The site on this YwqK family antitoxin from Fusobacterium poses a mixed chemical problem. Its strands expose aromatic and aliphatic side chains among acidic and basic ones, so an antibody Fv has to cover hydrophobic surface while finding partners for the charges nearby.

Target sequence: MKKLFVFVFLILCTSGFAKIQKVSKGQIKDVGDITISLLEKEPFTGMVVDGRDREYYVKGKPNGKWISFYDNGKMKSIENWKDGMLNGKYILYNERGKKVLETYYKDGIDNGKYAIYYSNGKPRIMGQIKNGVPVGKWKRYNAEGKLAGVSKY

Starting Fv: VH: QVQLVQSGAEVKKPGASVKVSCKASGYRFKYYPIHWVRQAPGQGLEWMGYINPYDGSTKYHQNFKDRVTMTRDTSISTAYMELSRLRSDDTAVYYCARGDSPAGTRGGLYYWGQGTTVTVSS VL: DIVMSQSPSSLSASVGDRVTITCKSSQSDKKNELYNQFLAWYQQKPGKSPKLLIYWIDNLASGVPDRFSGSGSGTDFTLTISSLQPEDFATYYCQQSGGGITFGQGTKLEIK

The predicted pose of the binder on its target:
């Protein structure tokens, strides 16, 4: 009876993990459309921290989630960036923590769901945007949440 | 905090040009459009256009597009508005202003410069 | 062209009064229905820059007292001051954002 010997070759795949650079606004500078690290003298990759606010960059361009806050500590905005342009979900809040805008960007242009809310967070108008232009059916609501109309674009 | 500080008052003759500066601080200048709005004495607010500092692209109100040029220098966080072929009815206070989001004009103009008085007289 | 018409052009009121200022869009275009959702109100005191009061019809801007409120739909919008204070003497402007920015002609509010 032959015993099967299995050699398990463990490839230790530890690439060096770059630590995310966290800097203040004063440690970066814009040169044209590129944000430069003043310390490293090269296009910045990392996170700019300003109080609770967070801004991500890759090779000198906004990239990833950007989050800002009101002075009262409540969230003000969520933005998604890719290669220096808005791309993905975009949300604005009022100072009472209610969502007031939700939209989507594709390469810097509104594209997708578009929703505006009353100051109490209830829906006001909702529909779709394609390449910056309203399309299709749009629903309007009164402040009590009742459907008040439909428009077609 | 967010501040927009404009250049000082100007006195010009008809036919000349004026260039007003708007220096921004307290935020990432490149990612927020700068609007220009003027107000003639005793009159209402008149939107002139905006510049996107990211790529320098502009949109001008039709009434100004042949005479206005908006530019920026991102290295010093400064926007400029130049109005050429001045007339006496261009006498006004000129404001720069910024919205609260990178999405352009949709959220209102949250931050305003102090204004620059331009007087056009013979 | 879009016109934003304010009413009244001027008014006088006493401290403590409830004041209502209206703004009407001239355009009935379907795109105007959407663009009017971005309607804003500004206060401007003599010699000062405009100050944003209300954005997107009914959202109070940062630091604005809650005696100010906005409302409206379609083409008709209002700014209300529930109890007028001496510091509310100013000119008020509505603003629509769409293919550009259009301001109303202004409403001058004098306090008796």
């Amino acid at each position: 009876m032959k015993k099967l010997f299995v050699f398990v070759f463990l490839i230790l795949c530890t690439s060096g993990f770059a630590k995310i650079q966290k800097v203040s606004k004063g440690q970066i500078k814009d040169v044209g459309d590129i944000t430069i690290s003043l310390l490293e003298k090269e296009p910045f990759t990392g996170m700019v921290v300003d109080g609770r606010d967070r801004e991500y960059y890759v090779k000198g361009k906004p990239n990833g989630k950007w989050i800002s806050f009101y002075d009262n500590g409540k969230m003000k905005s969520i933005e998604n960036w890719k290669d220096g342009m808005l791309n993905g979900k975009y949300i604005l809040y009022n100072e009472r923590g209610k969502k007031v805008l939700e939209t989507y960007y594709k390469d810097g242009i509104d594209n997708g769901k578009y929703a505006i809310y009353y100051s109490n967070g209830k829906p006001r108008i909702m529909g779709q945007i394609k390449n910056g232009v309203p399309v299709g059916k749009w629903k309007r609501y009164n402040a009590e949440g009742k459907l008040a109309g439909v428009s077609k674009y | 905090q967010v501040q927009l500080v404009q250049s000082g008052a100007e006195v010009k003759k008809p036919g000349a040009s004026v260039k007003v500066s708007c220096k921004a601080s307290g935020y990432r200048f490149k990612y927020y459009p700068i609007h220009w709005v003027r107000q003639a004495p005793g009159q209402g607010l008149e939107w002139m256009g905006y510049i996107n500092p990211y790529d320098g692209s502009t949109k001008y109100h039709q009434n100004f597009k042949d005479r206005v040029t908006m530019t920026r220098d991102t290295s010093i966080s400064t926007a400029y508005m130049e109005l050429s072929r001045l007339r006496s009815d261009d006498t006004a206070v000129y404001y720069c202003a910024r919205g609260d989001s990178p999405a352009g004009t949709r959220g209102g103009l949250y931050y305003w410069g102090q204004g620059t008085t331009v007087t056009v007289s013979s | 062209d879009i016109v934003m018409s304010q009413s009244p052009s001027s008014l006088s009121a006493s401290v403590g009064d409830r004041v209502t200022i209206t703004c009407k869009s001239s355009q009935s275009d379907k795109k105007n229905e959407l663009y009017n959702q971005f309607l804003a109100w500004y206060q401007q005191k003599p010699g000062k820059s405009p100050k944003l009061l209300i954005y997107w019809i009914d959202n109070l801007a940062s630091g604005v007292p809650d005696r100010f409120s906005g409302s409206g739909s379609g083409t008709d919008f209002t700014l209300t001051i529930s109890s007028l204070q001496p510091e509310d003497f100013a000119t008020y402007y509505c603003q629509q954002s769409g293919g550009g920015i259009t301001f109303g002609q202004g409403t001058k509010l004098e306090i008796k």

All structures and binding outcomes here are computational estimates, and none has been measured. Numbering is sequential along each chain, with no antibody scheme applied. Each round is compared with the reference, the best design up to that point, which is initially the starting Fv.

## Round 1: three loops

With heavy-chain p.Gly26Asp and p.Ala103Ile plus light-chain p.Gln37Trp, the modelled interaction stays about the same. Heavy-chain position 26 loses its backbone hydrogen bond to target Lys25, while Ile103 reaches target Leu101. Light-chain Trp37 gives up the glutamine's hydrogen bond to target Arg124 and lies against Arg124, Ile125 and Arg140. Added packing may simply offset the lost polar contacts. The reference is unchanged.

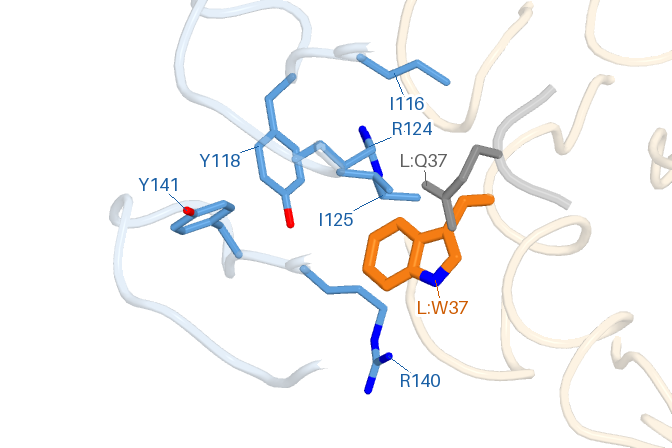
Light-chain p.Gln37Trp, with the old side chain gray, the new one orange and target residues, including Arg124, Ile125 and Arg140, blue. Dashes in these pictures mark polar contacts in a single prediction; only those that persist from model to model count as bonds in the text.

## Round 2: two charges become neutral

Heavy-chain p.Arg28Asn with light-chain p.Glu33Thr is predicted to impair binding. Heavy-chain Arg28 forms a salt bridge with target Asp30, hydrogen-bonds to Thr35 and Tyr57, and rests against Ile28 and Tyr57. The shorter asparagine holds none of these contacts. Light-chain Thr33 still touches target Arg140 but lacks the glutamate's salt bridge to it and hydrogen bond to Ser151. Either loss could be responsible, and neither replacement is kept.

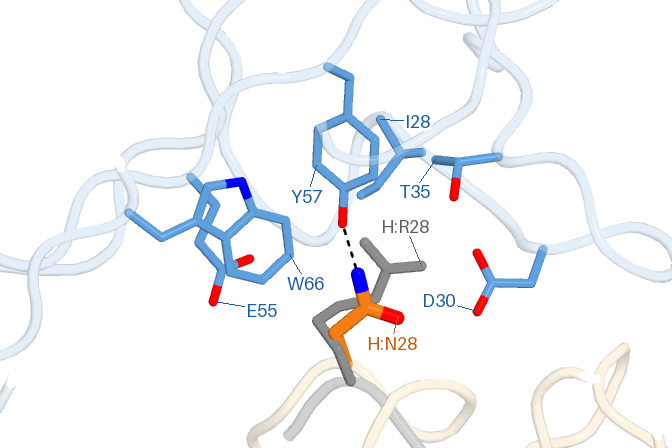
Heavy-chain p.Arg28Asn beside target Ile28, Asp30, Thr35 and Tyr57.

## Round 3: CDR-H1 and CDR-L2

Pairing heavy-chain p.Lys30Asn with light-chain p.Asp58Tyr leaves predicted binding essentially unchanged. Heavy-chain Asn30 hydrogen-bonds to target Asp33, whose backbone the lysine engages in the reference. Light-chain Tyr58 trades a salt bridge with target Arg124 and a hydrogen bond to the Ser119 backbone for packing against Tyr118 and Arg124. These look like roughly even exchanges, and the reference stands.

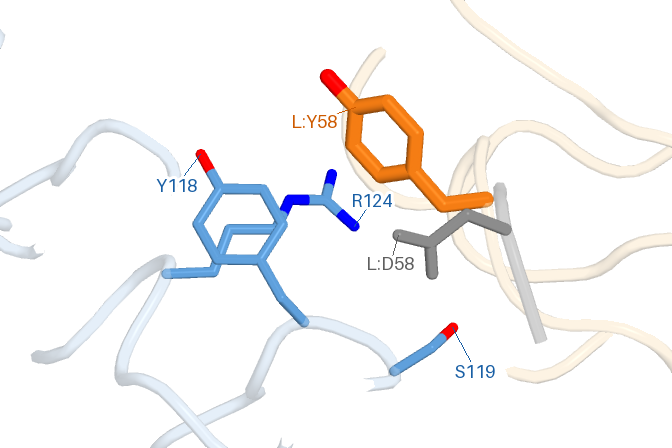
Light-chain p.Asp58Tyr with target Tyr118, Ser119 and Arg124.

## Round 4: hydrophobic side chains for charged ones

The variant carrying heavy-chain p.Arg28Val and light-chain p.Glu33Trp is expected to be a weaker binder. The valine only grazes target Asp30 and Tyr57. The tryptophan covers target Ile125, Arg140 and Ser151 but cannot pair with the arginine's charge. The same two salt bridges vanish as in round 2, and hydrophobic surface apparently does not make up for them. Both replacements are dropped.

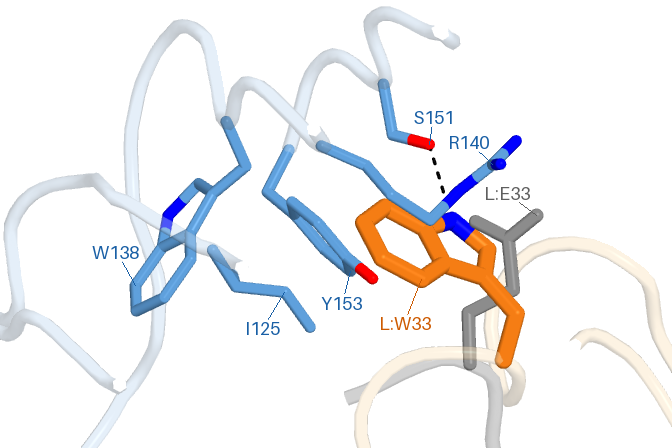
Light-chain p.Glu33Trp near target Ile125, Arg140 and Ser151.

## Round 5: an amide and an acid

When heavy-chain p.Arg28Asn comes with light-chain p.Asn59Asp, the modelled interface deteriorates sharply. The complex cannot be placed reliably, so there are no new contacts to interpret. In the reference, light-chain Asn59 sits against target Ser119. The drop exceeds that of round 2, which shares the heavy-chain replacement, hinting that the aspartate adds a penalty. The pair is discarded.

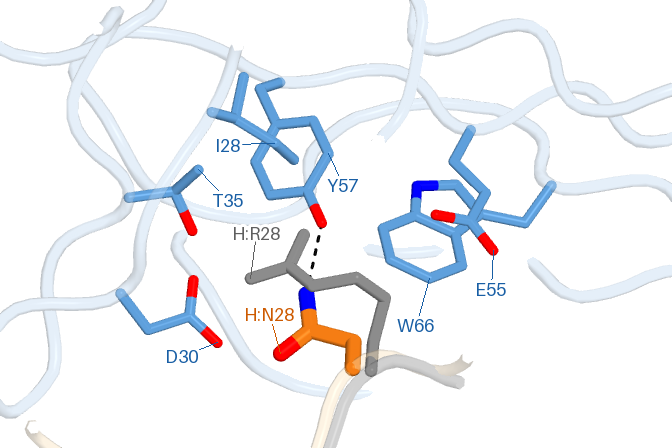
Heavy-chain p.Arg28Asn with target Asp30, Thr35, Glu55 and Tyr57.

## Round 6: two aromatic rings

With heavy-chain p.Ala103Phe and light-chain p.Gln37Tyr, the modelled interaction gets much stronger. Where the alanine hardly reaches target Tyr90 and Tyr105, heavy-chain Phe103 meets target Trp81. Light-chain Tyr37 loses the glutamine's hydrogen bond but spreads across target Ile116, Arg124 and Ile125, and Arg124 gains a hydrogen bond to the backbone of light-chain Gly72.

Flat rings plausibly suit both patches, since they can cover an indole, aliphatic groups or an arginine's flank. This round cannot divide the credit between them. Both enter the new reference.

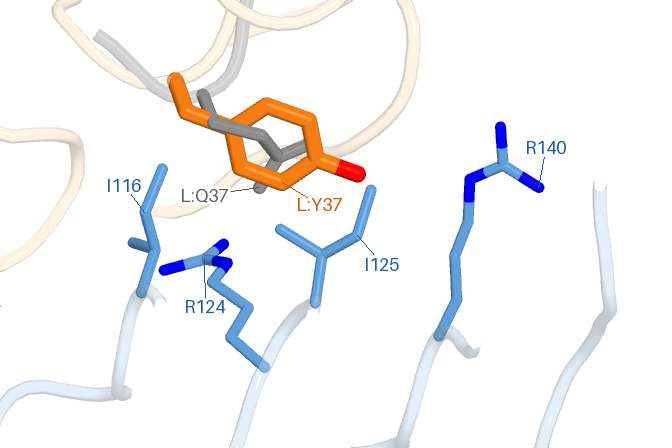
Light-chain p.Gln37Tyr among target Ile116, Arg124, Ile125 and Arg140.

## Round 7: CDR-H1, CDR-H2 and CDR-L2

Heavy-chain p.Arg28Gln and p.Tyr54Phe, together with light-chain p.Asp58Thr, are predicted to impair binding severely. In this reference, heavy-chain Arg28 pairs with both Asp30 and Glu55 of the target, whereas glutamine merely leans on target Trp66. Heavy-chain Phe54 contacts target Met85 but lacks the hydroxyl that bonds to the Gly84 backbone. Light-chain Thr58 reduces the salt bridge with target Arg124 to a hydrogen bond. The pairing of heavy-chain Asp100 with target Lys76 also breaks. These polar losses probably add up, and nothing is kept.

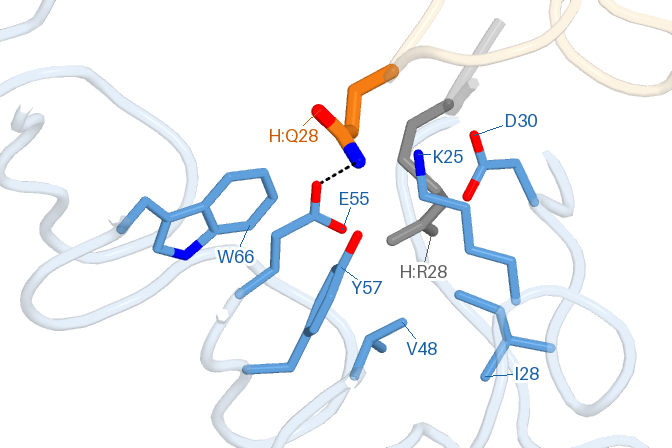
Heavy-chain p.Arg28Gln near target Asp30, Glu55, Tyr57 and Trp66.

## Round 8: two lysines

Combining heavy-chain p.Arg28Lys with light-chain p.Asn59Lys makes the modelled interaction much weaker. Heavy-chain Lys28 retains target Asp30 and Tyr57 but loses Glu55. Light-chain Lys59 gives up the asparagine's hydrogen bond to target Asn94 and contact with Ser119, touching Val100 instead. The Fv shifts, and heavy-chain Asp100 again parts from target Lys76. Lysine may be a poor substitute for the broad guanidinium group, too long for the asparagine's place, or both. The reference stays.

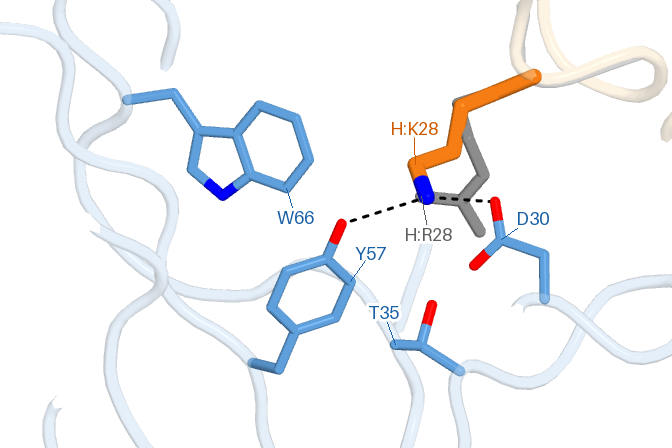
Heavy-chain p.Arg28Lys beside target Asp30 and Tyr57, with the old binder laid onto the new pose.

## Round 9: two acids and a leucine

The modelled interface deteriorates greatly with heavy-chain p.Gly26Glu plus light-chain p.Ile57Leu and p.Asn59Asp. Heavy-chain Glu26 loses the backbone hydrogen bond to target Lys25, while light-chain Leu57 preserves the contact with target Arg124. Light-chain Asp59 no longer bonds to target Asn94 and only brushes Val100 and Ser119. Because the Lys25 bond also disappears in round 1 without net cost, suspicion falls on the aspartate, which lacks asparagine's donor group, although it is not tested alone. All three are set aside.

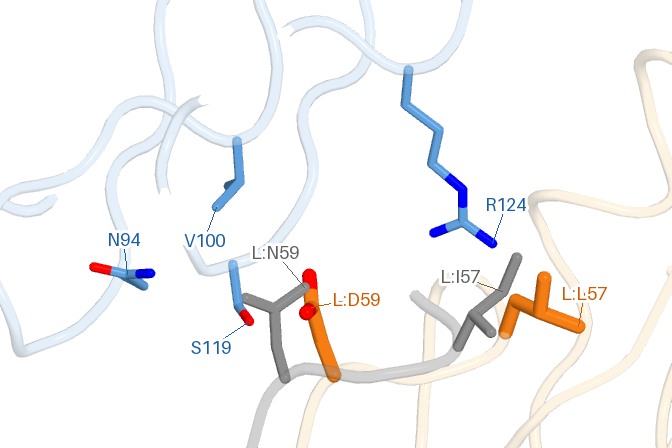
Light-chain p.Asn59Asp and p.Ile57Leu with target Asn94, Val100, Ser119 and Arg124.

## Round 10: smaller side chains in CDR-H3

Heavy-chain p.Phe103Gly and p.Arg106Lys make little difference to predicted binding. The glycine forfeits the ring's contact with target Trp81. The lysine keeps the salt bridge to target Asp110 but not the hydrogen bond to Tyr114. New hydrogen bonds elsewhere, to target Tyr90 and Glu95, may compensate. Heavy-chain Phe103 thus seems dispensable here, which points indirectly to light-chain Tyr37 in round 6 without proving its role. The reference keeps the phenylalanine and arginine.

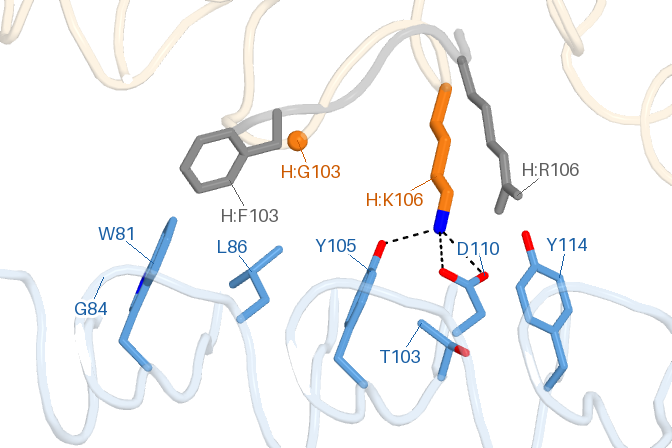
Heavy-chain p.Arg106Lys and p.Phe103Gly near target Trp81, Asp110 and Tyr114.

## Round 11: neighbours in CDR-H3

Heavy-chain p.Ser101Glu with p.Pro102Thr is predicted to improve binding. The serine scarcely reaches target Tyr90 and Leu92, while the longer glutamate lies against both and hydrogen-bonds to Tyr90. The threonine keeps the proline's contact with target Glu79 and adds a hydrogen bond. Better reach and polar pairing probably outweigh the lost salt bridge between heavy-chain Arg106 and target Asp110. Both replacements pass into the reference.

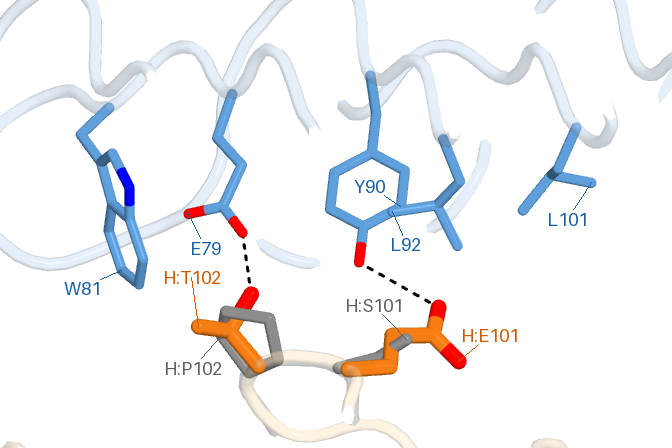
Heavy-chain p.Pro102Thr and p.Ser101Glu beside target Glu79, Tyr90 and Leu92.

## Round 12: CDR-H3 and CDR-L1

After heavy-chain p.Thr102Val and light-chain p.Lys30Gln, the modelled interaction holds steady. Valine loses the hydrogen bond to target Glu79 but touches Glu79 and Trp81, and its backbone bonds to Tyr90. Light-chain Gln30 releases the backbone of target Lys152 while keeping its own backbone bond to Tyr153. Neither the threonine hydroxyl nor the lysine charge appears essential. The reference is retained.

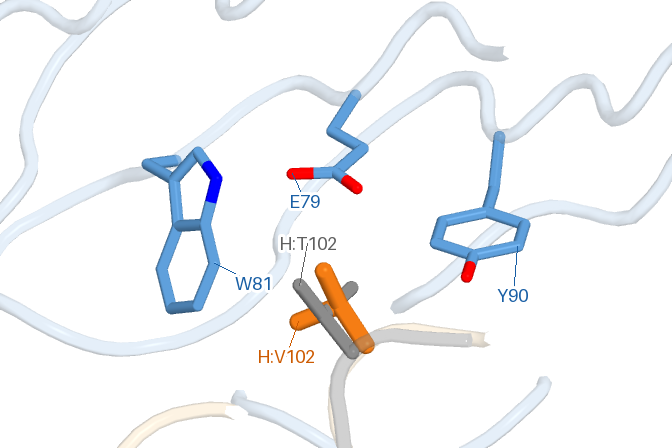
Heavy-chain p.Thr102Val with target Glu79, Trp81 and Tyr90.

## Round 13: isoleucine, proline and tyrosine

With heavy-chain p.Lys30Ile and p.Thr102Pro plus light-chain p.Phe38Tyr, the modelled interface improves. Heavy-chain Ile30 rests on target Gly32 and Asp33, giving up hydrogen bonds to their backbones and a salt bridge with target Asp30. The restored proline contacts target Trp81 in place of Glu79. Light-chain Tyr38 exchanges packing against target Ile116 for a hydrogen bond to Tyr114.

Elsewhere, heavy-chain Glu101 bonds to target Tyr105, and heavy-chain Arg106 regains target Asp110. The new hydroxyl and a better-seated CDR-H3 may both help, while an exposed lysine's bonds, which compete with water, may be cheap to lose. All three replacements are carried forward.

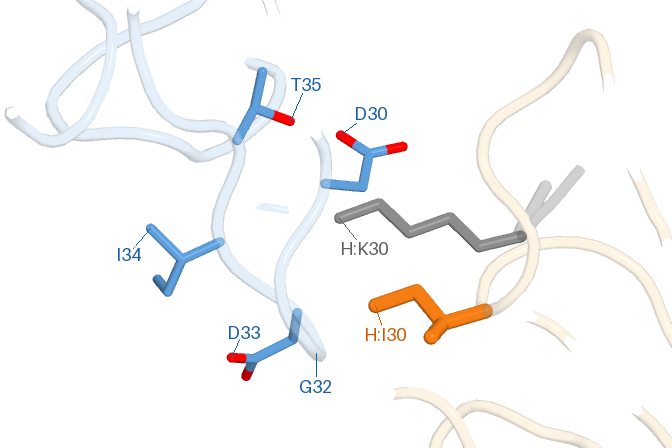
Heavy-chain p.Lys30Ile alongside target Asp30, Gly32 and Asp33.

## Round 14: neighbours in CDR-L2

Light-chain p.Trp56Ala and p.Ile57Gln give what is expected to be a weaker binder. The tryptophan spans target Val100, Leu101 and Ile116, a patch that alanine is too small to cover. The glutamine maintains contact with target Arg124 and adds a hydrogen bond. Lost hydrophobic burial is the likeliest cause, though heavy-chain Arg28 also swaps target Asp30 and Thr35 for Glu55. Neither replacement is adopted.

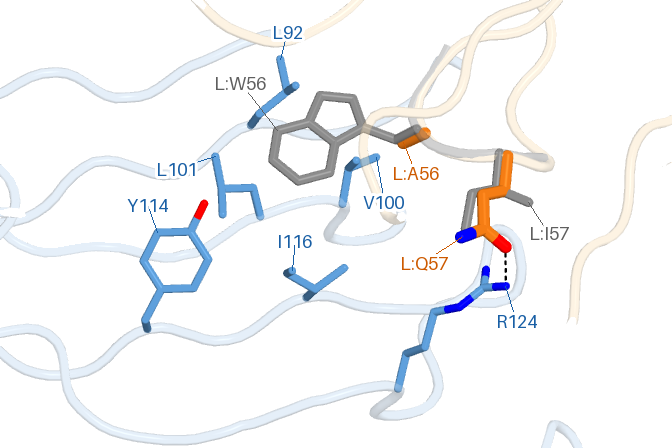
Light-chain p.Trp56Ala and p.Ile57Gln near target Val100, Leu101, Ile116 and Arg124.

## What the predictions favor

The best design overall comes from round 13. It has a confidently modelled interface and is expected to be a much stronger binder than the start. It carries heavy-chain p.Lys30Ile, p.Ser101Glu and p.Ala103Phe, with light-chain p.Gln37Tyr and p.Phe38Tyr.

Final Fv: VH: QVQLVQSGAEVKKPGASVKVSCKASGYRFIYYPIHWVRQAPGQGLEWMGYINPYDGSTKYHQNFKDRVTMTRDTSISTAYMELSRLRSDDTAVYYCARGDEPFGTRGGLYYWGQGTTVTVSS VL: DIVMSQSPSSLSASVGDRVTITCKSSQSDKKNELYNYYLAWYQQKPGKSPKLLIYWIDNLASGVPDRFSGSGSGTDFTLTISSLQPEDFATYYCQQSGGGITFGQGTKLEIK

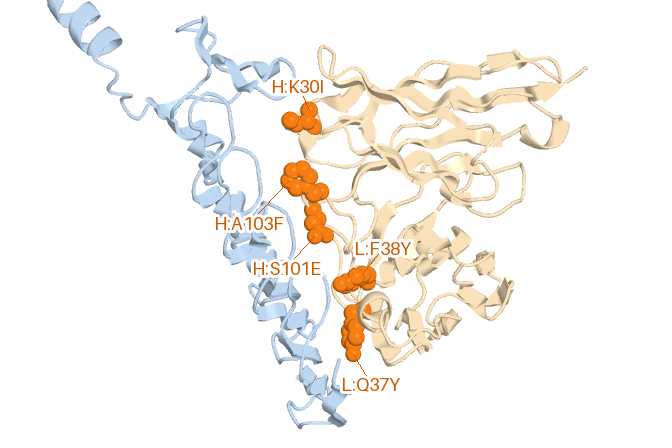
The final complex, with the target pale blue, the binder pale orange and the side chains that differ from the start as orange spheres.

Since replacements always come in groups, preferences at single positions are inferences. The predictions favor aromatic cover for the hydrophobic strands, with light-chain Trp56 over target Val100, Leu101 and Ile116, and light-chain Tyr37 over target Ile116, Arg124 and Ile125. Heavy-chain Tyr31, Pro102 and Phe103 surround target Trp81, although positions 102 and 103 tolerate other side chains. The favored design also gives target tyrosines polar partners: heavy-chain Glu101 for Tyr105, and light-chain Tyr38 for Tyr114.

Around that packing, the models favor an arginine at heavy-chain position 28, facing target Asp30, and a small neutral amide at light-chain position 59, beside target Asn94. Complementary charges complete the interface. Heavy-chain Asp100 and Arg106 pair with target Lys76 and Asp110, and light-chain Glu33 and Asp58 with target Arg140 and Arg124, though not every salt bridge appears indispensable.

The predictions argue against replacing heavy-chain Arg28, even with lysine, putting either charge at light-chain position 59, or cutting light-chain Trp56 down to a small side chain.